# Nanobody variants against the RE1 integrase catalytic domain

The target was the integrase catalytic domain of the retrovirus-related Pol polyprotein from transposon RE1 of Arabidopsis thaliana.

Target sequence: NSTRPLEYIYSDVWSSPILSHDNYRYYVIFVDHFTRYTWLYPLKQKSQVKETFITFKNLLENRFQTRIGTFYSDNGGEFVALWEYFSQHGISHLTSPPHTPEHNGLSERKHRHIVETGLTLLSHASIPKTYWPYAFAVAVYLINRLPTPLLQLESPFQKLFGTS

Starting nanobody (VHH) sequence: EVQLVESGGGVVQPGGSLRLSCAASGFTLSRNFMYWYRQAAGIERELIAAILSERLIIYVDSVKGRFTISRDNSENTMYLQMNSLRAEDTGLYYCARLVIPKNFTGFGDYLESWGQGTLVTVSS

In silico complex, binder last:
Amino acid sequence: NSTRPLEYIYSDVWSSPILSHDNYRYYVIFVDHFTRYTWLYPLKQKSQVKETFITFKNLLENRFQTRIGTFYSDNGGEFVALWEYFSQHGISHLTSPPHTPEHNGLSERKHRHIVETGLTLLSHASIPKTYWPYAFAVAVYLINRLPTPLLQLESPFQKLFGTS
Amino acid sequence: EVQLVESGGGVVQPGGSLRLSCAASGFTLSRNFMYWYRQAAGIERELIAAILSERLIIYVDSVKGRFTISRDNSENTMYLQMNSLRAEDTGLYYCARLVIPKNFTGFGDYLESWGQGTLVTVSS
């Protein structure tokens, strides 16, 4: 069980069937296990995951004055490219073995939540799907600030930024 | 230049009603994602309602059916009609605007504009 922010970070990449108006094809998420707070970064290429993670790590470790302990992802090439970096920085990398329910599906459920929420926003506002990065940014904003039973009716935002 | 001014707060009995206003200047309210938050003593601000378009309005479960967002575009003002007020609705109410940068990369995060808040007290 996670006891602090950044102790356990889950990550995965989503591939869009539609190229955005700004030429984004993907996004990567990083999800903090303790708070369930989610960061989303649109990407033009999967290979950008490494530089995106390094920037994310540097910003968040400085902001919260703590270190990322364990990074959870699959063994996609974009994450394999980080193995040397993880080793050099003392980050444990866990990959999901098939049929491990406790760790499986967290990133998948988060992708589903973001995509369903964002597509609902586009549909109701009659905005073309090529603007999906903006819609997904709004979706992540809302998801982070809505109360959830998992967090005893706190939001991920309150858990991450609230008083202890 | 951008300003949000909340008003309409006051003291009300349980079961009563209040209508809050959020007057905007420096931007067109109807072209922006707008939010209502509240803050009880000792607690972080919590989102309670959002108007993302005329056809997409979101309420948290604790206020759904009791609170209603609306806008008056001619006055550049958003409203929160609060009915069936309860003691737990006591707090400082803020309106907020969310701006997503044109070249959203995830690193240059959201820009939020906030008002100063208006106090609602539901006294039993």

The site centred on a largely hydrophobic helical stretch of the target bearing Y134, A137, V138, Y141, L142 and R145. Around it lay the target's T38–P42 strand, helical residues L121, H124, F157 and Q158, and loop residue P147. Numbering is sequential along each chain and follows no antibody scheme.

All structures and changes in binding came from computation, not experiment. Each mutant was compared with the parent sequence, meaning the best design up to that point.

## 1. L98V

Binder L98, in CDR3, rested against target Y141. With valine there, the mutant scored far above the start and became the parent sequence. V98 still met Y141, so the contacts alone did not explain the gain. A shorter, β-branched side chain may have fitted more easily beside the ring.

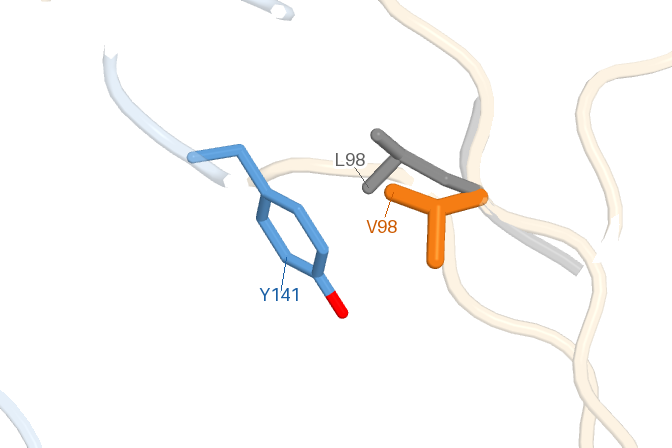
L98V beside target Y141, with the old side chain in gray, the new one in orange and target residues in blue. These views use one predicted model apiece and draw its polar contacts as dashes; the description keeps to bonds found in a majority of the models.

## 2. N103Q and F104M

In the binder's CDR3, N103 had no lasting contact, while F104 lay against target P42 and A137. Replacing both was predicted to be very harmful. The model could not place the mutant reliably. Loss of the aromatic ring was a plausible cause, though neither substitution was tested alone.

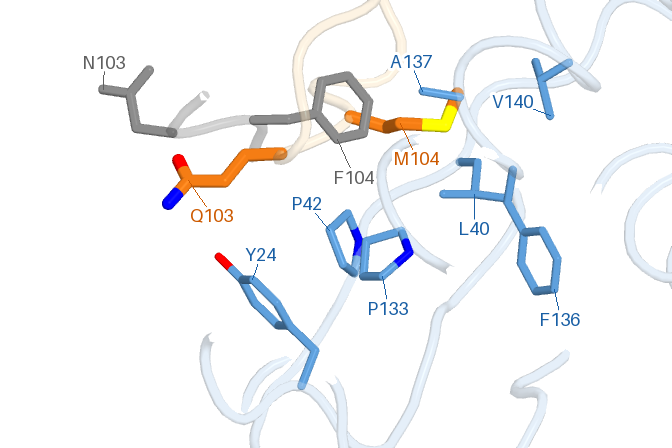
F104M and N103Q overlaid on the parent pose, near target Y24, L40, P42 and A137.

## 3. V98L and G106A

This mutant restored leucine at binder position 98, where valine touched target Y141, and added a methyl group to CDR3's G106, which grazed target L40, Y41 and P42. It scored far below the parent sequence and had no dependable pose. Given the first mutant, the reversal could have accounted for the drop, leaving alanine's effect unknown.

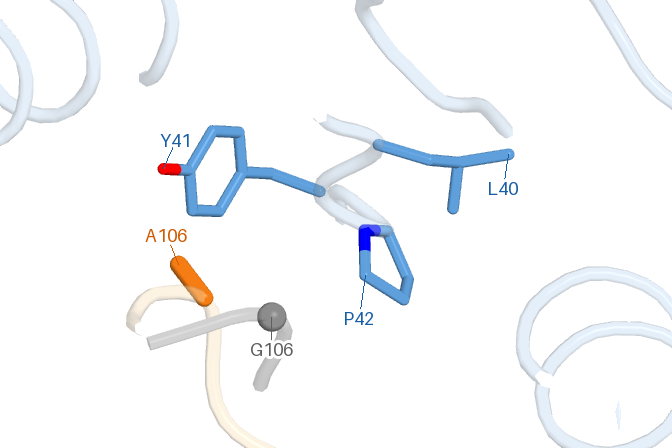
G106A beside target L40, Y41 and P42.

## 4. R55Y and G106W

Binder R55, in CDR2, only brushed target H124, and G106 sat lightly against the target strand. The double mutant was predicted to bind more weakly.

W106 hydrogen-bonded through its backbone to target Y41 and lay against Y41, T52 and T55. Other contacts appeared, including binder E44 with target F161, but binder F33, F104 and F107 lost target L121, A137 and T52, respectively. Making room for tryptophan may have cost more than it returned, although R55Y could also have contributed.

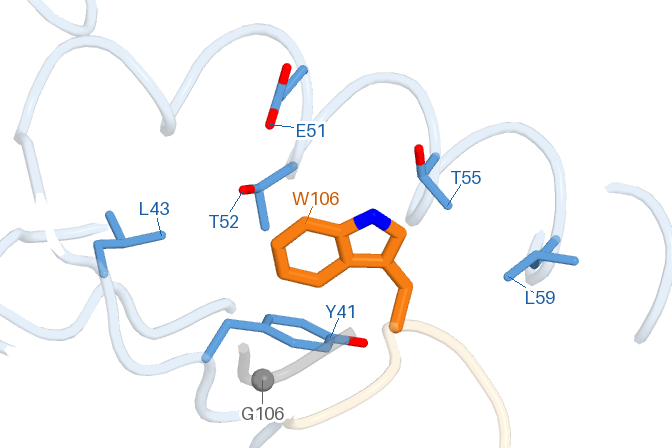
G106W near target Y41, T52 and T55, with the parent binder overlaid on the new pose.

## 5. L56H

The CDR2 residue L56 nestled against target L121 and H124. Histidine made the nanobody much less likely to bind, by the model. No convincing complex emerged, probably because a polar ring was a poor replacement for leucine against the nonpolar L121.

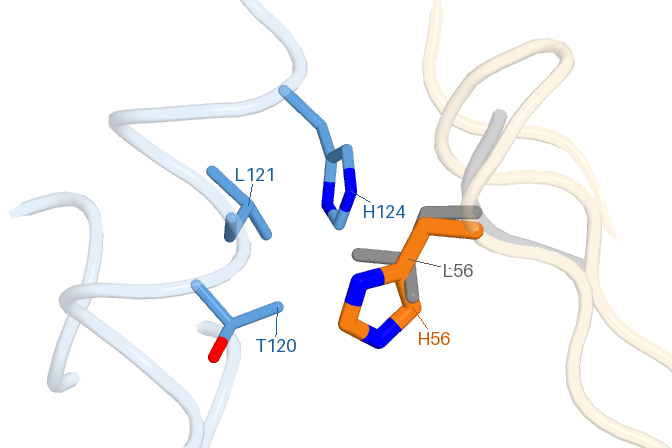
L56H placed on the parent pose beside target T120, L121 and H124.

## 6. F104N and Y110S

Two CDR3 aromatics became small polar residues. F104 had touched target P42 and A137, while Y110 had leaned on target Y141 and hydrogen-bonded to the A137 backbone. The pair was predicted to be strongly harmful, and the binding mode was left uncertain. Lost hydrophobic surface was a likely reason, but the two effects could not be separated.

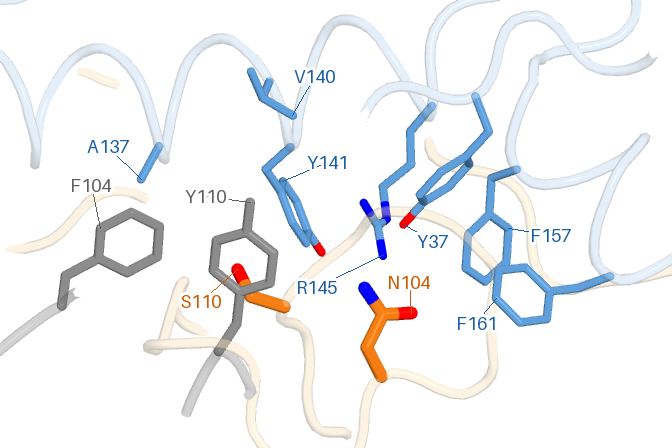
F104N and Y110S superimposed on the parent pose, with target residues including A137, V140 and Y141.

## 7. K102E and F104L

This mutant reversed the charge of binder K102, which skimmed target Y134, and put leucine in place of the F104 ring at target P42 and A137. It scored far below the parent sequence.

E102 made a backbone hydrogen bond to Y134, and L104 shifted to target P133 and Y134. Binder N103 gained a backbone hydrogen bond to target Y24, while binder I100 lost Y134 and binder F33 lost target L121. Leucine may have failed to anchor the loop at P42, though the charge reversal could also have mattered.

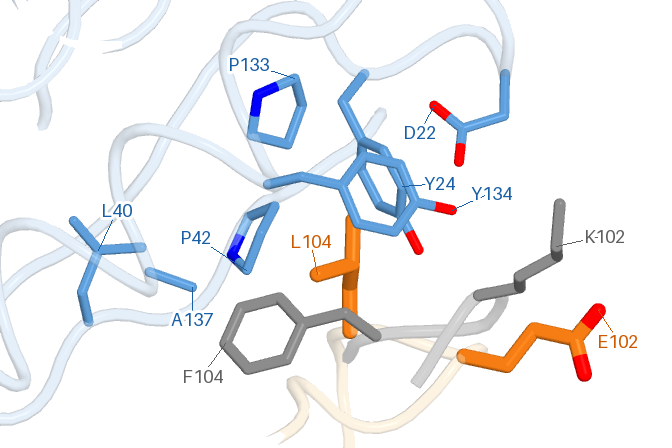
F104L and K102E among target Y24, P42, P133, Y134 and A137.

## 8. Y35V and G106Y

Binder Y35, in CDR1, pressed against target Y141, whereas G106 made only glancing contact with the strand. The mutant was predicted to bind much more weakly.

It adopted a different pose, in which V35 had no stable partner. Y106 formed a backbone hydrogen bond to target W39 and reached target L59, L60, R63 and F161. Removing one ring, adding the other, or both may have disfavored the original arrangement.

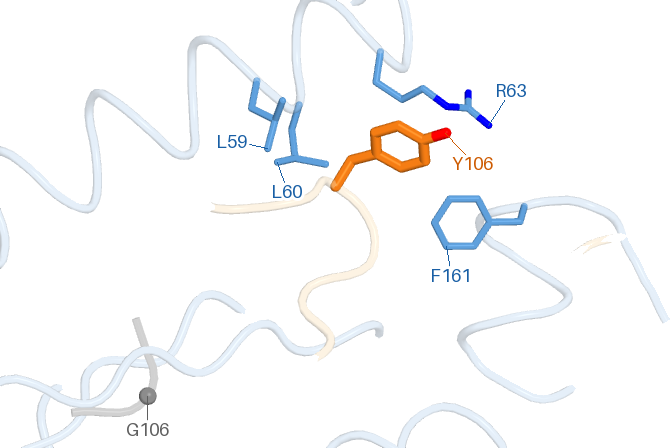
G106Y with target L59, L60, R63 and F161, the parent binder superimposed on the new pose.

## 9. R31N and F107S

Binder R31, in CDR1, had no persistent contact, while F107, in CDR3, lay across target Y41, T52, T55, F56 and L59. The substitutions were predicted to be helpful together, and both joined V98 in the parent sequence.

S107 sat against target W39, formed a backbone-to-backbone hydrogen bond with target L40, and also bonded to that backbone through its side chain. Binder F33 lost target L121. The small serine may have let CDR3 pair with the strand, trading hydrophobic contact for well-aligned hydrogen bonds. A contribution from N31 could not be excluded.

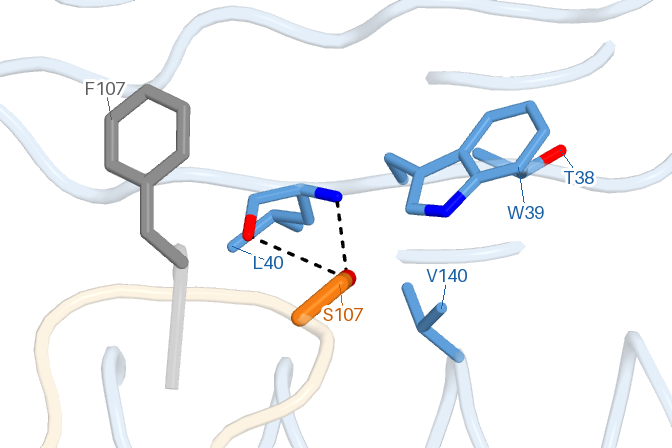
F107S beside target T38, W39, L40 and V140, with the earlier binder overlaid on the new pose.

## 10. Y35H and E112Q

In the updated parent sequence, binder Y35 touched target Y141, and E112 of CDR3 formed a salt bridge with target R145. By the model, changing both made binding far less likely. No trustworthy pose resulted. Histidine offered less ring surface and glutamine no charge, so either could have been responsible.

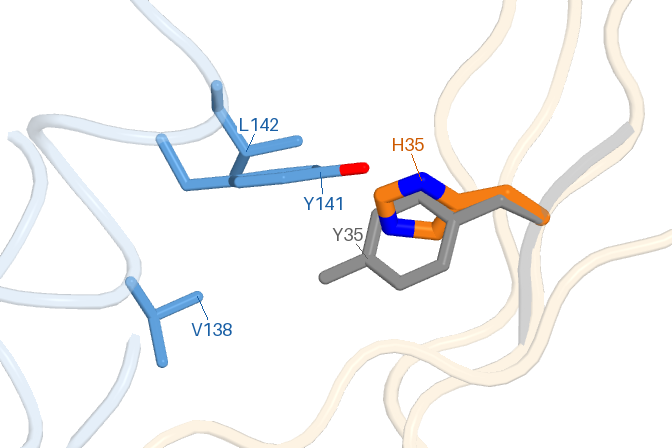
Y35H set on the parent pose near target V138, Y141 and L142.

## 11. R55Q and S107D

Binder R55 lay at the fringe of target H124, and S107 held target W39 and L40. This mutant scored far below the parent sequence.

Q55 gained a backbone hydrogen bond to H124. D107 left L40 to touch and hydrogen-bond with target Y37. The binder's own Y37 lost its bond to target R145, and binder F104 lost target P42. Charged aspartate cannot donate a side-chain hydrogen bond as serine can, which may have undone the strand pairing, though R55Q was not ruled out.

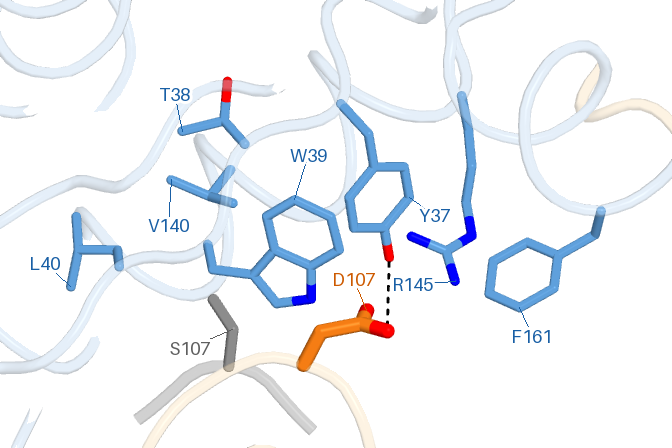
S107D among target Y37, W39, L40 and R145.

## 12. R55K and S107V

Lysine kept the charge of binder R55, a marginal neighbor of target H124, while valine removed the S107 hydroxyl that bonded to target L40. Predicted binding was weaker.

K55 remained peripheral. V107 kept the backbone pairing and touched target W39, L40 and V140, and binder L52 gained target L121. The added nonpolar contact may not have repaid the missing hydrogen bond, although lysine's share was unknown.

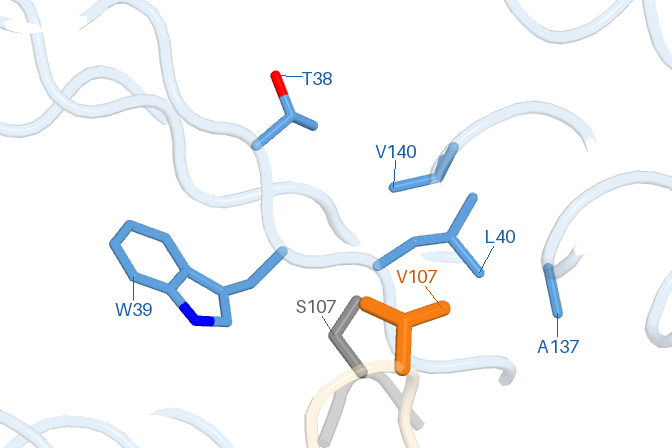
S107V beside target T38, W39, L40, A137 and V140.

## 13. I58Y

Binder I58, in CDR2, rested on target L142. Tyrosine was predicted to be harmful. Y58 met the same leucine, so the contacts gave no clear explanation. The compact isoleucine may simply have fitted better.

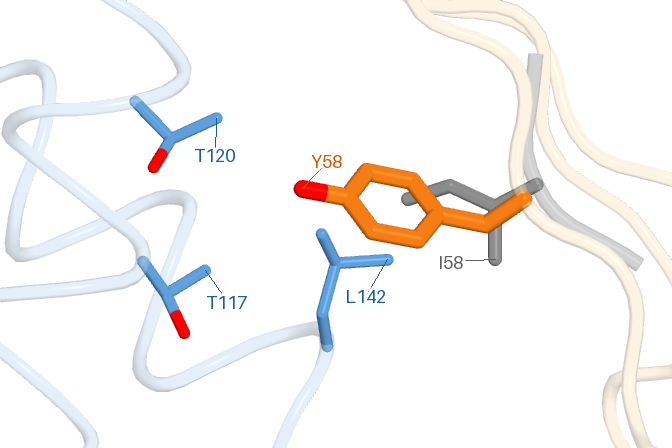
I58Y near target T117, T120 and L142.

## 14. I58F and Y110K

These substitutions replaced binder I58, next to target L142, and Y110, which touched target A137 and Y141 and bonded to the A137 backbone. The mutant scored far below the parent sequence, and its position on the target was unresolved. Lysine probably suited this nonpolar patch poorly, and a ring at 58 may have added to the cost.

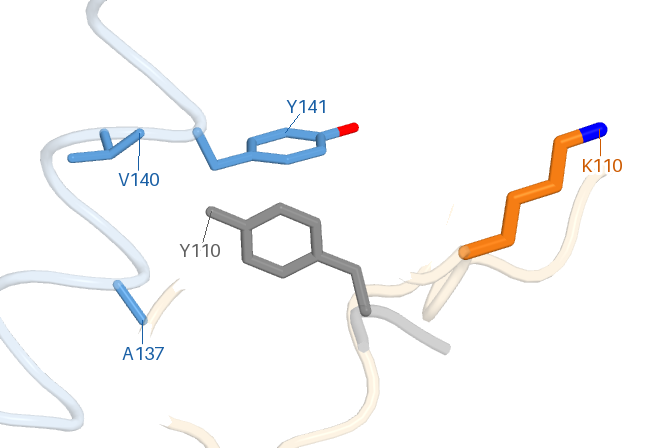
Y110K overlaid on the parent pose beside target A137, V140 and Y141.

## 15. I58Y and G106L

Tyrosine again replaced binder I58 at target L142, and leucine replaced G106, which skirted target L40, Y41 and P42. The mutant was predicted to bind much more weakly and could not be placed with confidence. The drop exceeded that of I58Y alone, suggesting that leucine added a penalty, perhaps by crowding the strand or restricting the loop.

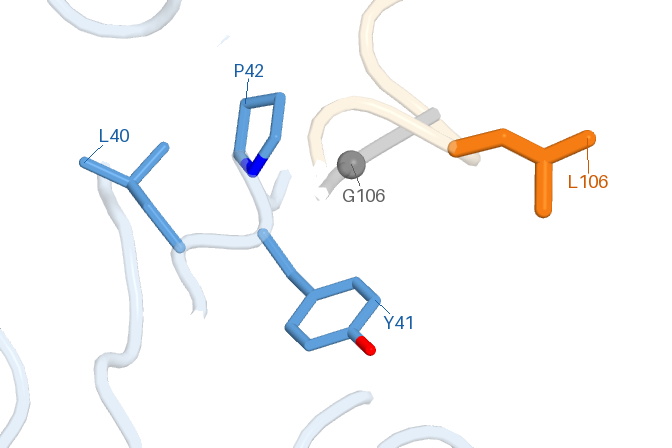
G106L placed on the parent pose next to target L40, Y41 and P42.

## The best design and what the predictions favored

Mutant 9, carrying R31N, L98V and F107S, ranked highest. It scored far above the start, and its predicted interface was moderately confident.

Final sequence: EVQLVESGGGVVQPGGSLRLSCAASGFTLSNNFMYWYRQAAGIERELIAAILSERLIIYVDSVKGRFTISRDNSENTMYLQMNSLRAEDTGLYYCARVVIPKNFTGSGDYLESWGQGTLVTVSS

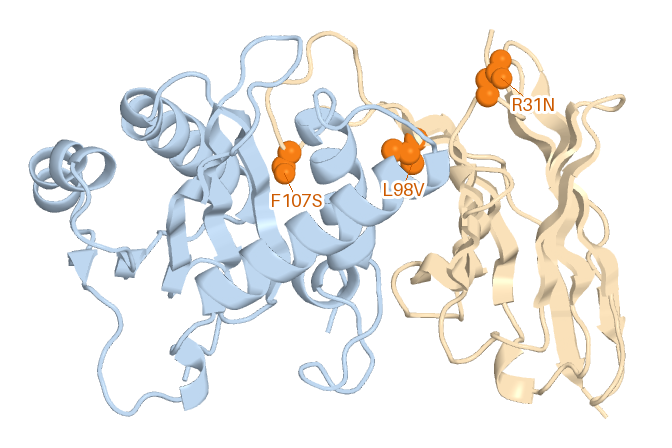
The final complex, with the target in pale blue, the binder in pale orange and side chains that differ from the start as orange spheres.

The predictions favored a close hydrophobic fit around target Y141, supplied by a compact V98 and the rings of binder Y35 and Y110. Binder F33 and I100 extended that surface over target V138, and binder F104 spanned target P42 and A137. In CDR2, the preference was for aliphatic side chains: L56 against target L121 and H124, and I58 against target L142.

The favored polar residues had specific partners. Binder S107 paired with the target L40 backbone, while binder E112 and Y37 engaged target R145. Framework residues E44, L47 and V60 also touched the target but were never varied.

The clearest things to avoid were leucine at 98, histidine at 56 and tyrosine at 58, each isolated by a single substitution. Double mutants argued less directly for keeping Y35, F104, Y110 and the charge of E112, and against bulky residues at 106 or aspartate or valine at 107. Several mutants made new contacts and still scored lower, so the predictions appeared to favor side chains that fitted the helix and strand together over those that merely reached more of the target.